Engineer: The target is 60S ribosomal protein L22 from a Nitrososphaerales archaeon, possibly just one domain: MKKAEDGLITIKMNELKDLTQNLASFLKERVGVEASVQDDKVMVSKGGRSEMTARRLKVYLKRFLYLQGLRRKYRVLVKGGEMNLVKLKEEVKVS

The starting nanobody is: DVQLVESGGGLVQPGGSLRLSCAASESIFKYLMLAWYRQGPGEQRELVAVINYRGRPNYADSVKGRFTISRDNAKNMVYLLMSNLRPEDTAVYYCNRYFGEPWGQGTQVTVSS

The predicted pose of the binder on its target:
């Protein structure tokens, strides 16, 4: 019943769902892109004045994670044309 | 790196009030969700209050009606006004980005006769 629409990039917030509105506002106000919220997702329009691409959006998402203090624990993964903010699993480091 | 420094703790009698302050090193406040946490003796750190980028607050049930979180984006400050303090509010209070790391040193609040 659902369909990924052409011209939109979906950002799945996953465990960061409490930050959905903050991210949408950062994207709209700081970056100047059309962004909306649906459920626990942020939807970003491709094209328009800024010509937003998935590659450029990933850069802004990494910046948001840095500003929010989350870059050590979370990454931006692109899967099937969607962007995911996912928590890194702890690893045992071998020196 | 972004630094958040807490201050304003102290010793206060039950029923008293304190205002905690949190200063940021740069203009990180505009777009961030910021929070106060606390950790009592032998307890895990718990969320106390959170404030979004537009200044909308949310509170733990244990402090609703007694604590007020606020922000001043021009001064890069977050505040926690604590009223009607109780002995169980005794803790080290931390200011941080919601879900963020690392943690500062915190500021001690002790509520005791």
């Amino acid at each position: 019943m659902k369909k990924a629409e052409d011209g939109l990039i979906t950002i799945k917030m996953n465990e960061l769902k409490d930050l959905t509105q903050n991210l949408a506002s950062f994207l709209k106000e700081r970056v100047g892109v059309e962004a909306s919220v649906q459920d626990d997702k942020v939807m970003v329009s491709k094209g328009g004045r800024s010509e937003m691409t998935a590659r450029r959006l990933k850069v802004y998402l990494k910046r948001f994670l840095y500003l929010q203090g989350l870059r050590r624990k979370y990454r931006v993964l692109v899967k099937g044309g969607e962007m995911n903010l996912v928590k890194l699993k702890e690893e045992v480091k071998v020196s | 790196d972004v630094q958040l420094v807490e201050s304003g703790g102290g010793l206060v009698q039950p029923g008293g009030s304190l205002r905690l302050s949190c200063a940021a090193s740069e203009s990180i406040f505009k777009y961030l969700m910021l929070a106060w946490y606390r950790q009592g003796p032998g307890e895990q750190r718990e969320l106390v209050a959170v404030i979004n980028y537009r200044g909308r607050p949310n509170y733990a049930d244990s402090v609703k009606g007694r604590f007020t979180i606020s922000r001043d984006n021009a001064k890069n400050m977050v505040y926690l006004l604590m009223s009607n303090l109780r002995p169980e509010d005794t803790a080290v209070y931390y200011c941080n980005r919601y879900f963020g790391e690392p943690w500062g040193q915190g500021t001690q609040v002790t509520v005791s006769s």

All structures and effects here come from a prediction model and may not reflect real binding.

Numbering sequentially along each chain, the first mutant is I28D in CDR1. The starting nanobody has no reliable pose, so I28 has no contacts to go by. Should I worry about wrecking binding?

Analyst: No, predicted binding improves, making this the current lead. D28 forms salt bridges with target R30 and R63 and rests against L67. A negative charge probably helps anchor the loop beside those arginines.

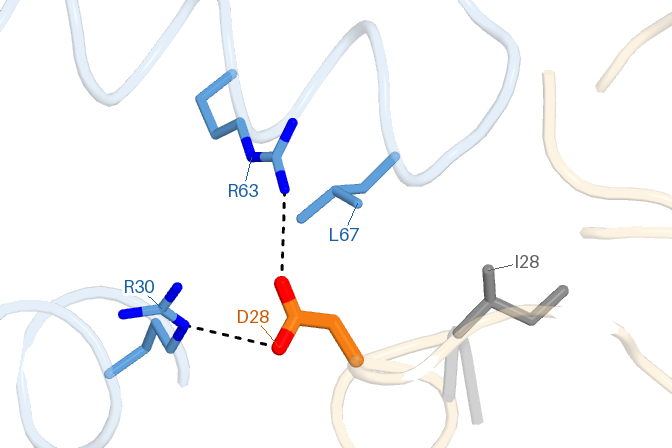
I28D near target R30, R63 and L67, with the old side chain gray, the new one orange and target residues blue. Here and below, any dashes link polar atoms that lie close in one sampled model; a bond that most other predictions lack is treated as absent in the text.

Engineer: Y53 in CDR2 lies against target N22 and S25. Rate Y53N as positive, negative or null for affinity.

Analyst: Positive, by the prediction, so we keep it. N53 still touches target N22 and adds a hydrogen bond to S25. Binder Y31 also reaches target S25, and binder L32 gains a backbone hydrogen bond to N22. A compact amide may let this polar stretch of helix fit more snugly.

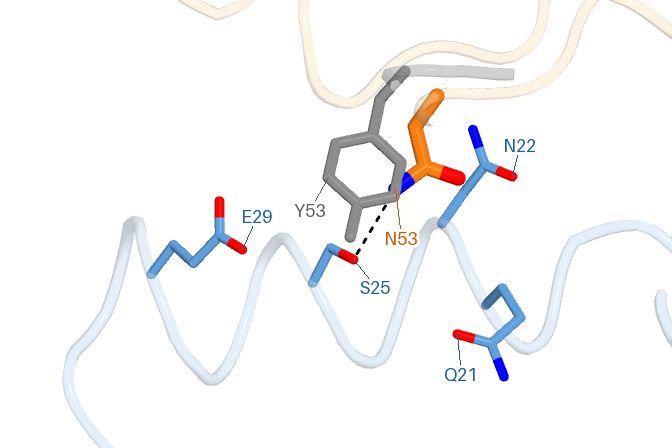
Y53N with target Q21, N22, S25 and E29.

Engineer: F99 in CDR3 contacts target L16. Does F99Y improve binding, or is it a liability?

Analyst: Neither; it's predicted to be neutral, and F99 stays. The tyrosine touches target L16 and L19 and hydrogen-bonds to D18. The contacts don't explain why those additions bring no benefit.

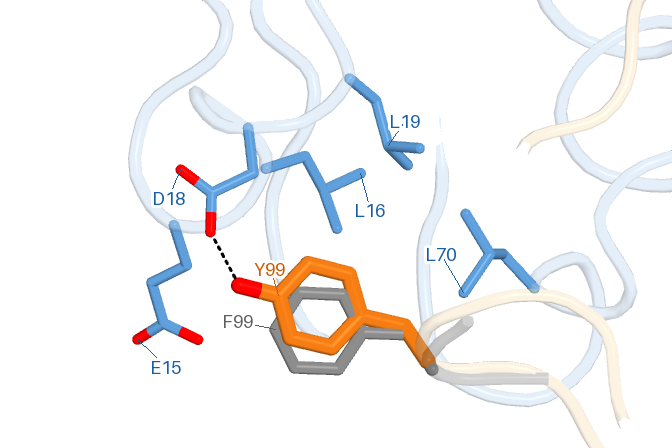
F99Y with target L16, D18, L19 and L70.

Engineer: R97 in CDR3 hydrogen-bonds to the backbone of target L67 and leans on Q68. Is R97Q worse at binding than the current lead?

Analyst: Yes, far worse in the model. Q97 bonds to the backbone of target Y66 and L67 and touches G69, while binder V2 and F99 gain contacts. But binder D1 loses its bond to target Y66, and Y31 loses its hold on target N22 and S25. Arginine's reach and charge may suit this helix end and keep the whole nanobody aligned.

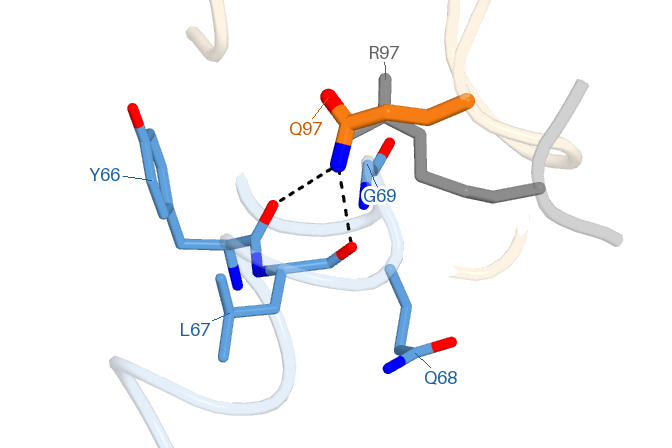
R97Q with target Y66, L67, Q68 and G69.

Engineer: In the current lead, D28 touches target R30 and L67 and forms a salt bridge with R30. I'm worried D28F might wreck binding. Should I be?

Analyst: Yes, binding is predicted to worsen sharply. F28 touches both residues but cannot form the salt bridge. Binder E26, Y98 and F99 also lose contacts with target L67, D18 and L16, respectively. Aspartate now beats two hydrophobic residues here, suggesting that its charge matters.

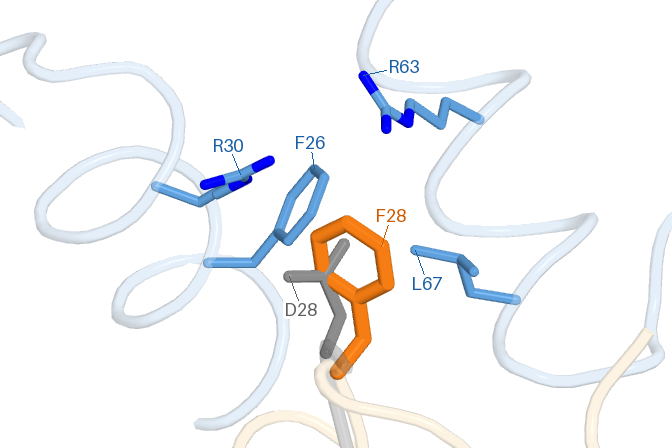
D28F with target F26, R30, R63 and L67.

Engineer: R54 in CDR2 hydrogen-bonds to target Q21. How would you rate R54K for affinity?

Analyst: Null, most likely, so R54 stays. The modelled lysine trades that bond for a salt bridge with target E29, perhaps a roughly even exchange.

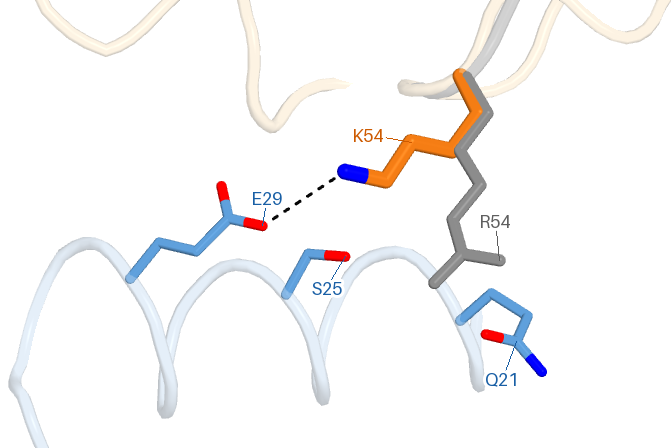
R54K with target Q21, S25 and E29.

Engineer: Y31 in CDR1 lies across target S25, F26, E29 and R30, with a backbone hydrogen bond to N22. Is Y31L an improvement or a liability?

Analyst: A major predicted liability. The model no longer places the nanobody with confidence, so I can't describe new contacts. Leucine probably cannot replace the broad aromatic ring along that helix.

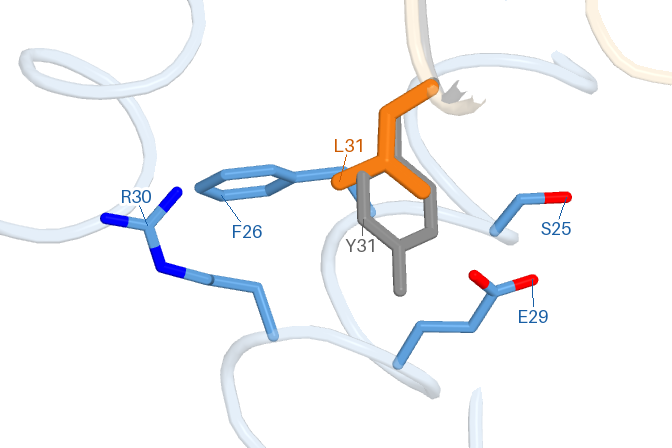
Y31L with target S25, F26, E29 and R30.

Engineer: M33 in CDR1 touches target L19 and makes a backbone hydrogen bond to Q68. Does M33S bind worse than the current lead?

Analyst: No, it's predicted to bind better, and it becomes the current lead. S33 keeps the Q68 bond and adds one to target N22, although binder L32 loses its own bond to N22 and Y98 leaves target D18. A small hydroxyl side chain seems to suit this spot between two target amides.

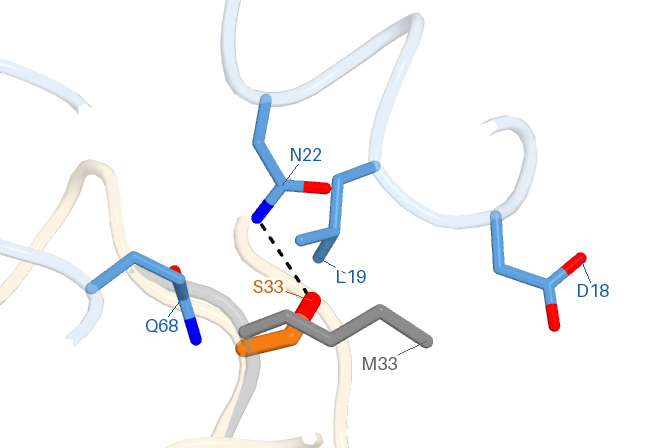
M33S with target D18, L19, N22 and Q68.

Engineer: E101 in CDR3 has a salt bridge with target K73 and a backbone-to-backbone hydrogen bond with G69. Should I fear for binding with E101Q?

Analyst: No, it seems to leave predicted binding alone, and we retain E101. Glutamine keeps the backbone bond and still touches target K73, so that charge pair probably contributes little.

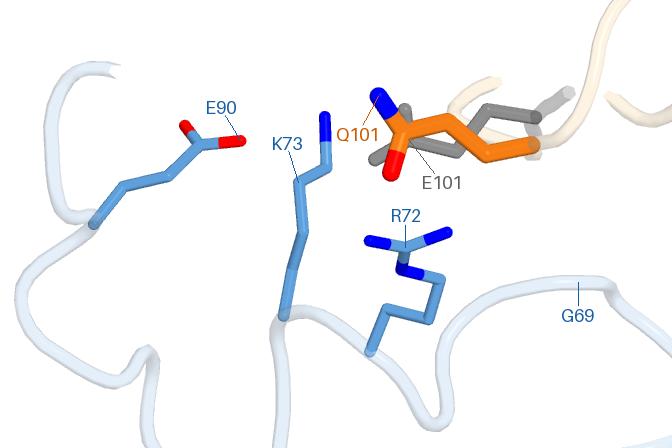
E101Q with target G69, R72 and K73.

Engineer: S33 hydrogen-bonds to target N22 and, through the backbone, to Q68. Is S33E positive, negative or null?

Analyst: Strongly negative in the prediction, with no dependable pose left. Glutamate may be too long for the site, and its charge could be unwelcome near target D18.

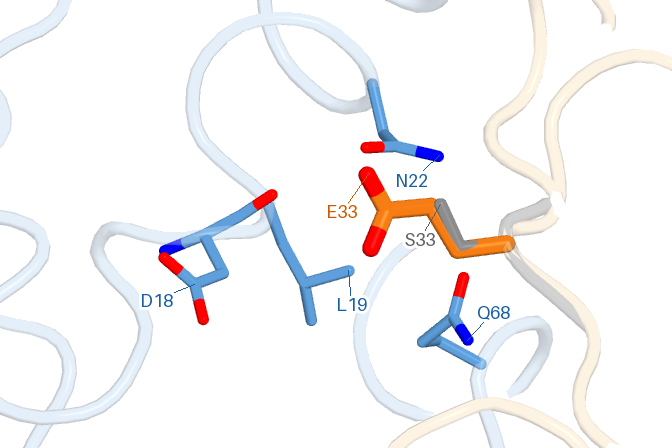
S33E laid onto the earlier design's pose, with target D18, L19, N22 and Q68.

Engineer: Y31 still spans target S25, F26, E29 and R30, with its backbone bond to N22. Does Y31Q help or hurt?

Analyst: It's expected to hurt badly, and the pose again becomes uncertain. Neither a polar nor an aliphatic replacement stands in for tyrosine, which points to the ring's size and shape.

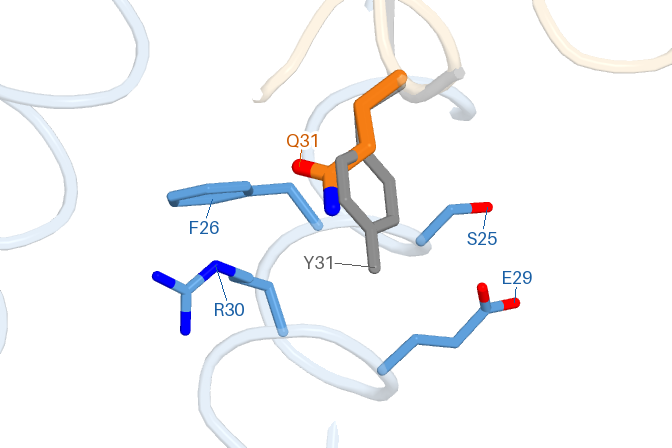
Y31Q laid onto the earlier design's pose, with target S25, F26, E29 and R30.

Engineer: With S33 in place, F99 rests on target L19. Is F99Y worse than the current lead?

Analyst: No, this time predicted binding is better, and we carry it forward. As before, Y99 touches target L16 and L19 and hydrogen-bonds to D18. M33S separates the two backgrounds, and it removed M33's contact with L19 and binder Y98's bond to D18. Tyrosine may now fill a role those residues previously covered.

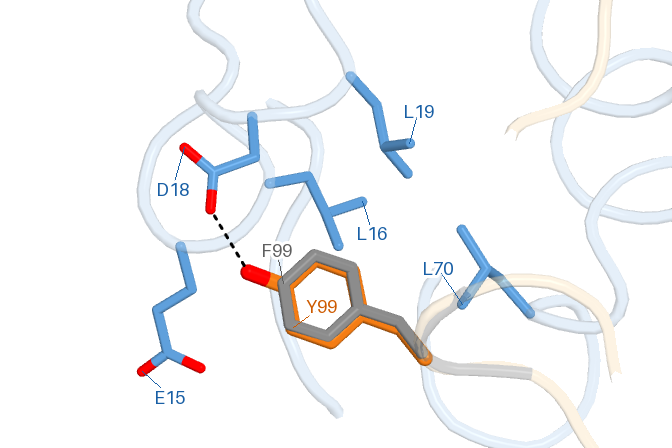
F99Y in the S33 background, with target L16, D18, L19 and L70.

Engineer: R54 now both touches and hydrogen-bonds to target Q21. I'm worried R54K might spoil binding in this background. Should I be?

Analyst: No, the prediction is about level, so R54 remains. K54 only grazes target S25 and E29. Since it gives up Q21 with little in return, that bond looks dispensable.

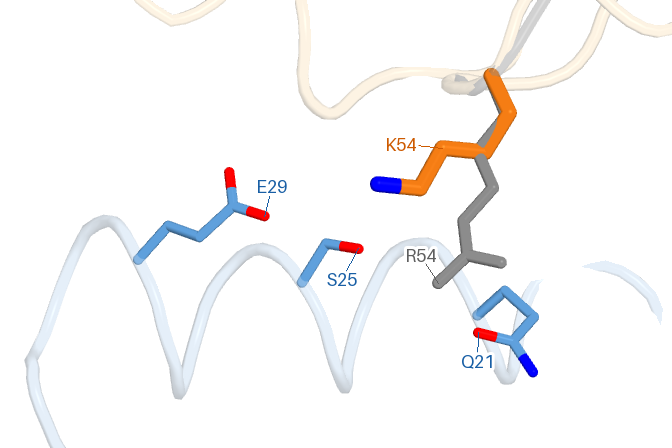
R54K with target Q21, S25 and E29.

Engineer: Rate S33L for affinity. It replaces the serine that bonds to target N22 and Q68.

Analyst: Very negative, the model suggests. L33 keeps the backbone bond to Q68 and touches target L19, but the N22 bond disappears and binder L32 loses contact with Q68. The hydrophobic contact apparently cannot make up for the hydroxyl.

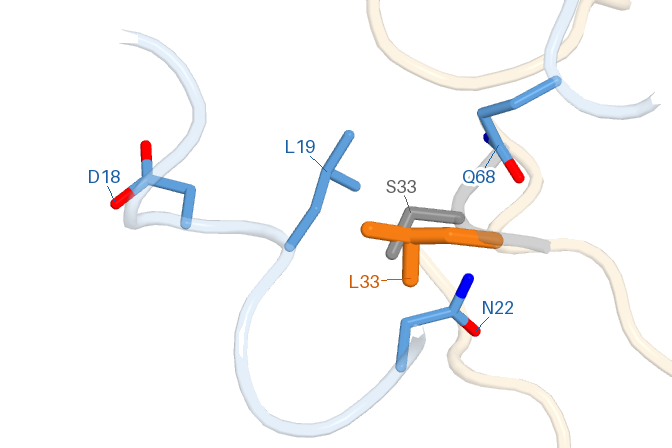
S33L with target D18, L19, N22 and Q68.

Engineer: R56 in CDR2 has no consistent contact with the target. Does R56I improve binding, or is it a liability?

Analyst: Neither, as modelled, and we keep R56. Isoleucine finds no lasting partner either, so this position probably lies outside the interface.

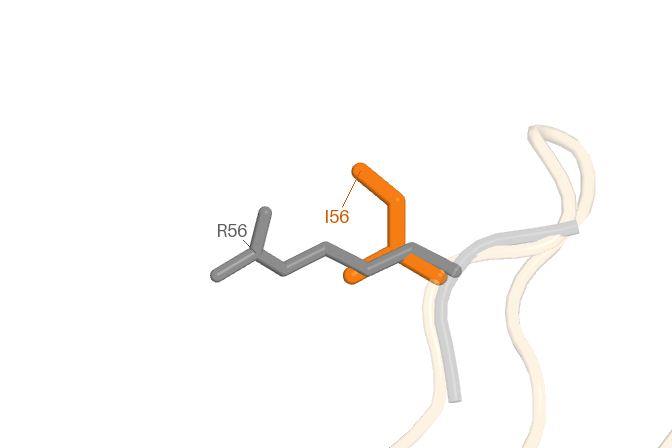
R56I, with no target residue close enough to draw.

Engineer: S33H puts a ring in place of the serine bonded to target N22 and Q68. Is that worse than the current lead?

Analyst: Yes, predicted binding is much weaker. H33 touches target L19 and keeps the Q68 backbone bond, but misses N22. Binder D28 regains its salt bridge with target R63, yet Y31, L32 and R54 lose contacts, and R54 ends up near the like charge of target K28. The ring probably shifts the interface as well as forfeiting serine's bond.

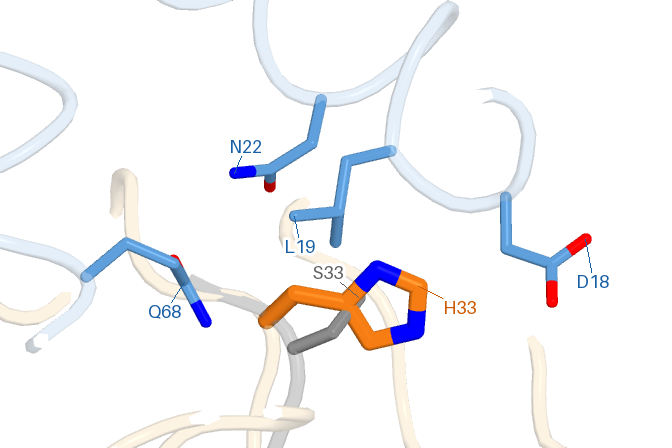
S33H with target D18, L19, N22 and Q68.

Engineer: S33A removes just the hydroxyl from that serine, the partner of target N22 and Q68. Should I be worried?

Analyst: Yes, expect a large drop in binding. A33 retains only the backbone bond to Q68, and binder R54 loses its bond to target Q21. Small size alone appears insufficient, and the hydroxyl's bond to N22 best explains serine's advantage over everything tried here.

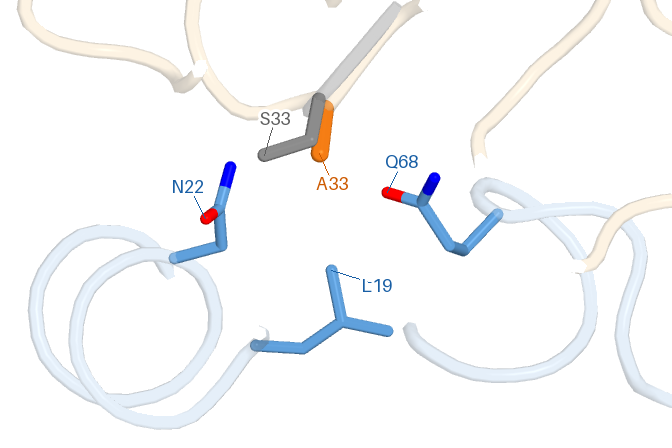
S33A with target L19, N22 and Q68.

Engineer: Y98 in CDR3 makes a backbone hydrogen bond to target Q68. Would you rate Y98R positive, negative or null?

Analyst: Negative, most likely, though the predicted loss is milder than with S33A. R98 keeps that bond, and binder Y99 settles against target D18, so the contacts don't account for the decline.

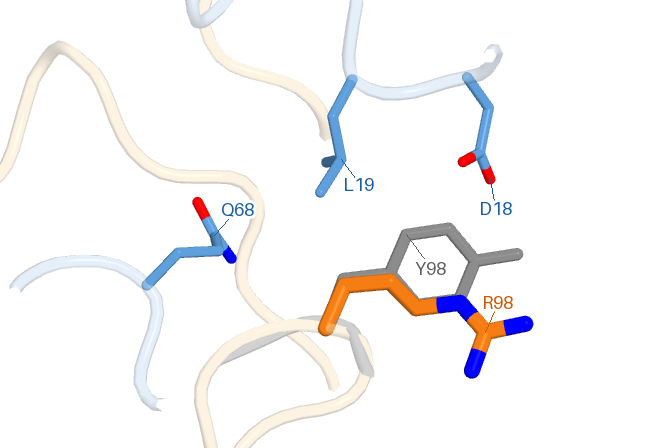
Y98R with target D18, L19 and Q68.

Engineer: Which design comes out best, and what does this target want from a binder?

Analyst: The best is I28D/M33S/Y53N/F99Y, which has a confidently modelled interface and is predicted to bind far better than the start: DVQLVESGGGLVQPGGSLRLSCAASESDFKYLSLAWYRQGPGEQRELVAVINNRGRPNYADSVKGRFTISRDNAKNMVYLLMSNLRPEDTAVYYCNRYYGEPWGQGTQVTVSS

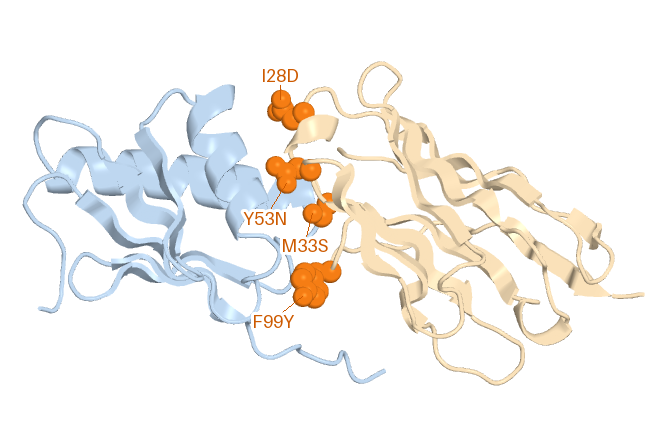
The final complex, with the target pale blue, the binder pale orange and side chains that differ from the start as orange spheres.

The predictions favor a CDR1 with an acidic residue at 28 facing target R30, tyrosine at 31 lying along the helix from target S25 to R30, and serine at 33 bonding to target N22. In CDR2, they favor a compact amide at 53 that bonds to target S25.

In CDR3, they favor arginine at 97 against the backbone of target L67 and tyrosine over arginine at 98. Once S33 is present, tyrosine at 99 is preferred too, with its ring on target L16 and L19 and its hydroxyl at D18. Binder positions 54, 56 and 101 tolerate the substitutions tried.

The changes to avoid, by these predictions, are a hydrophobic residue at 28, losing the ring at 31, swapping R97 for glutamine, and either enlarging S33 or removing its hydroxyl.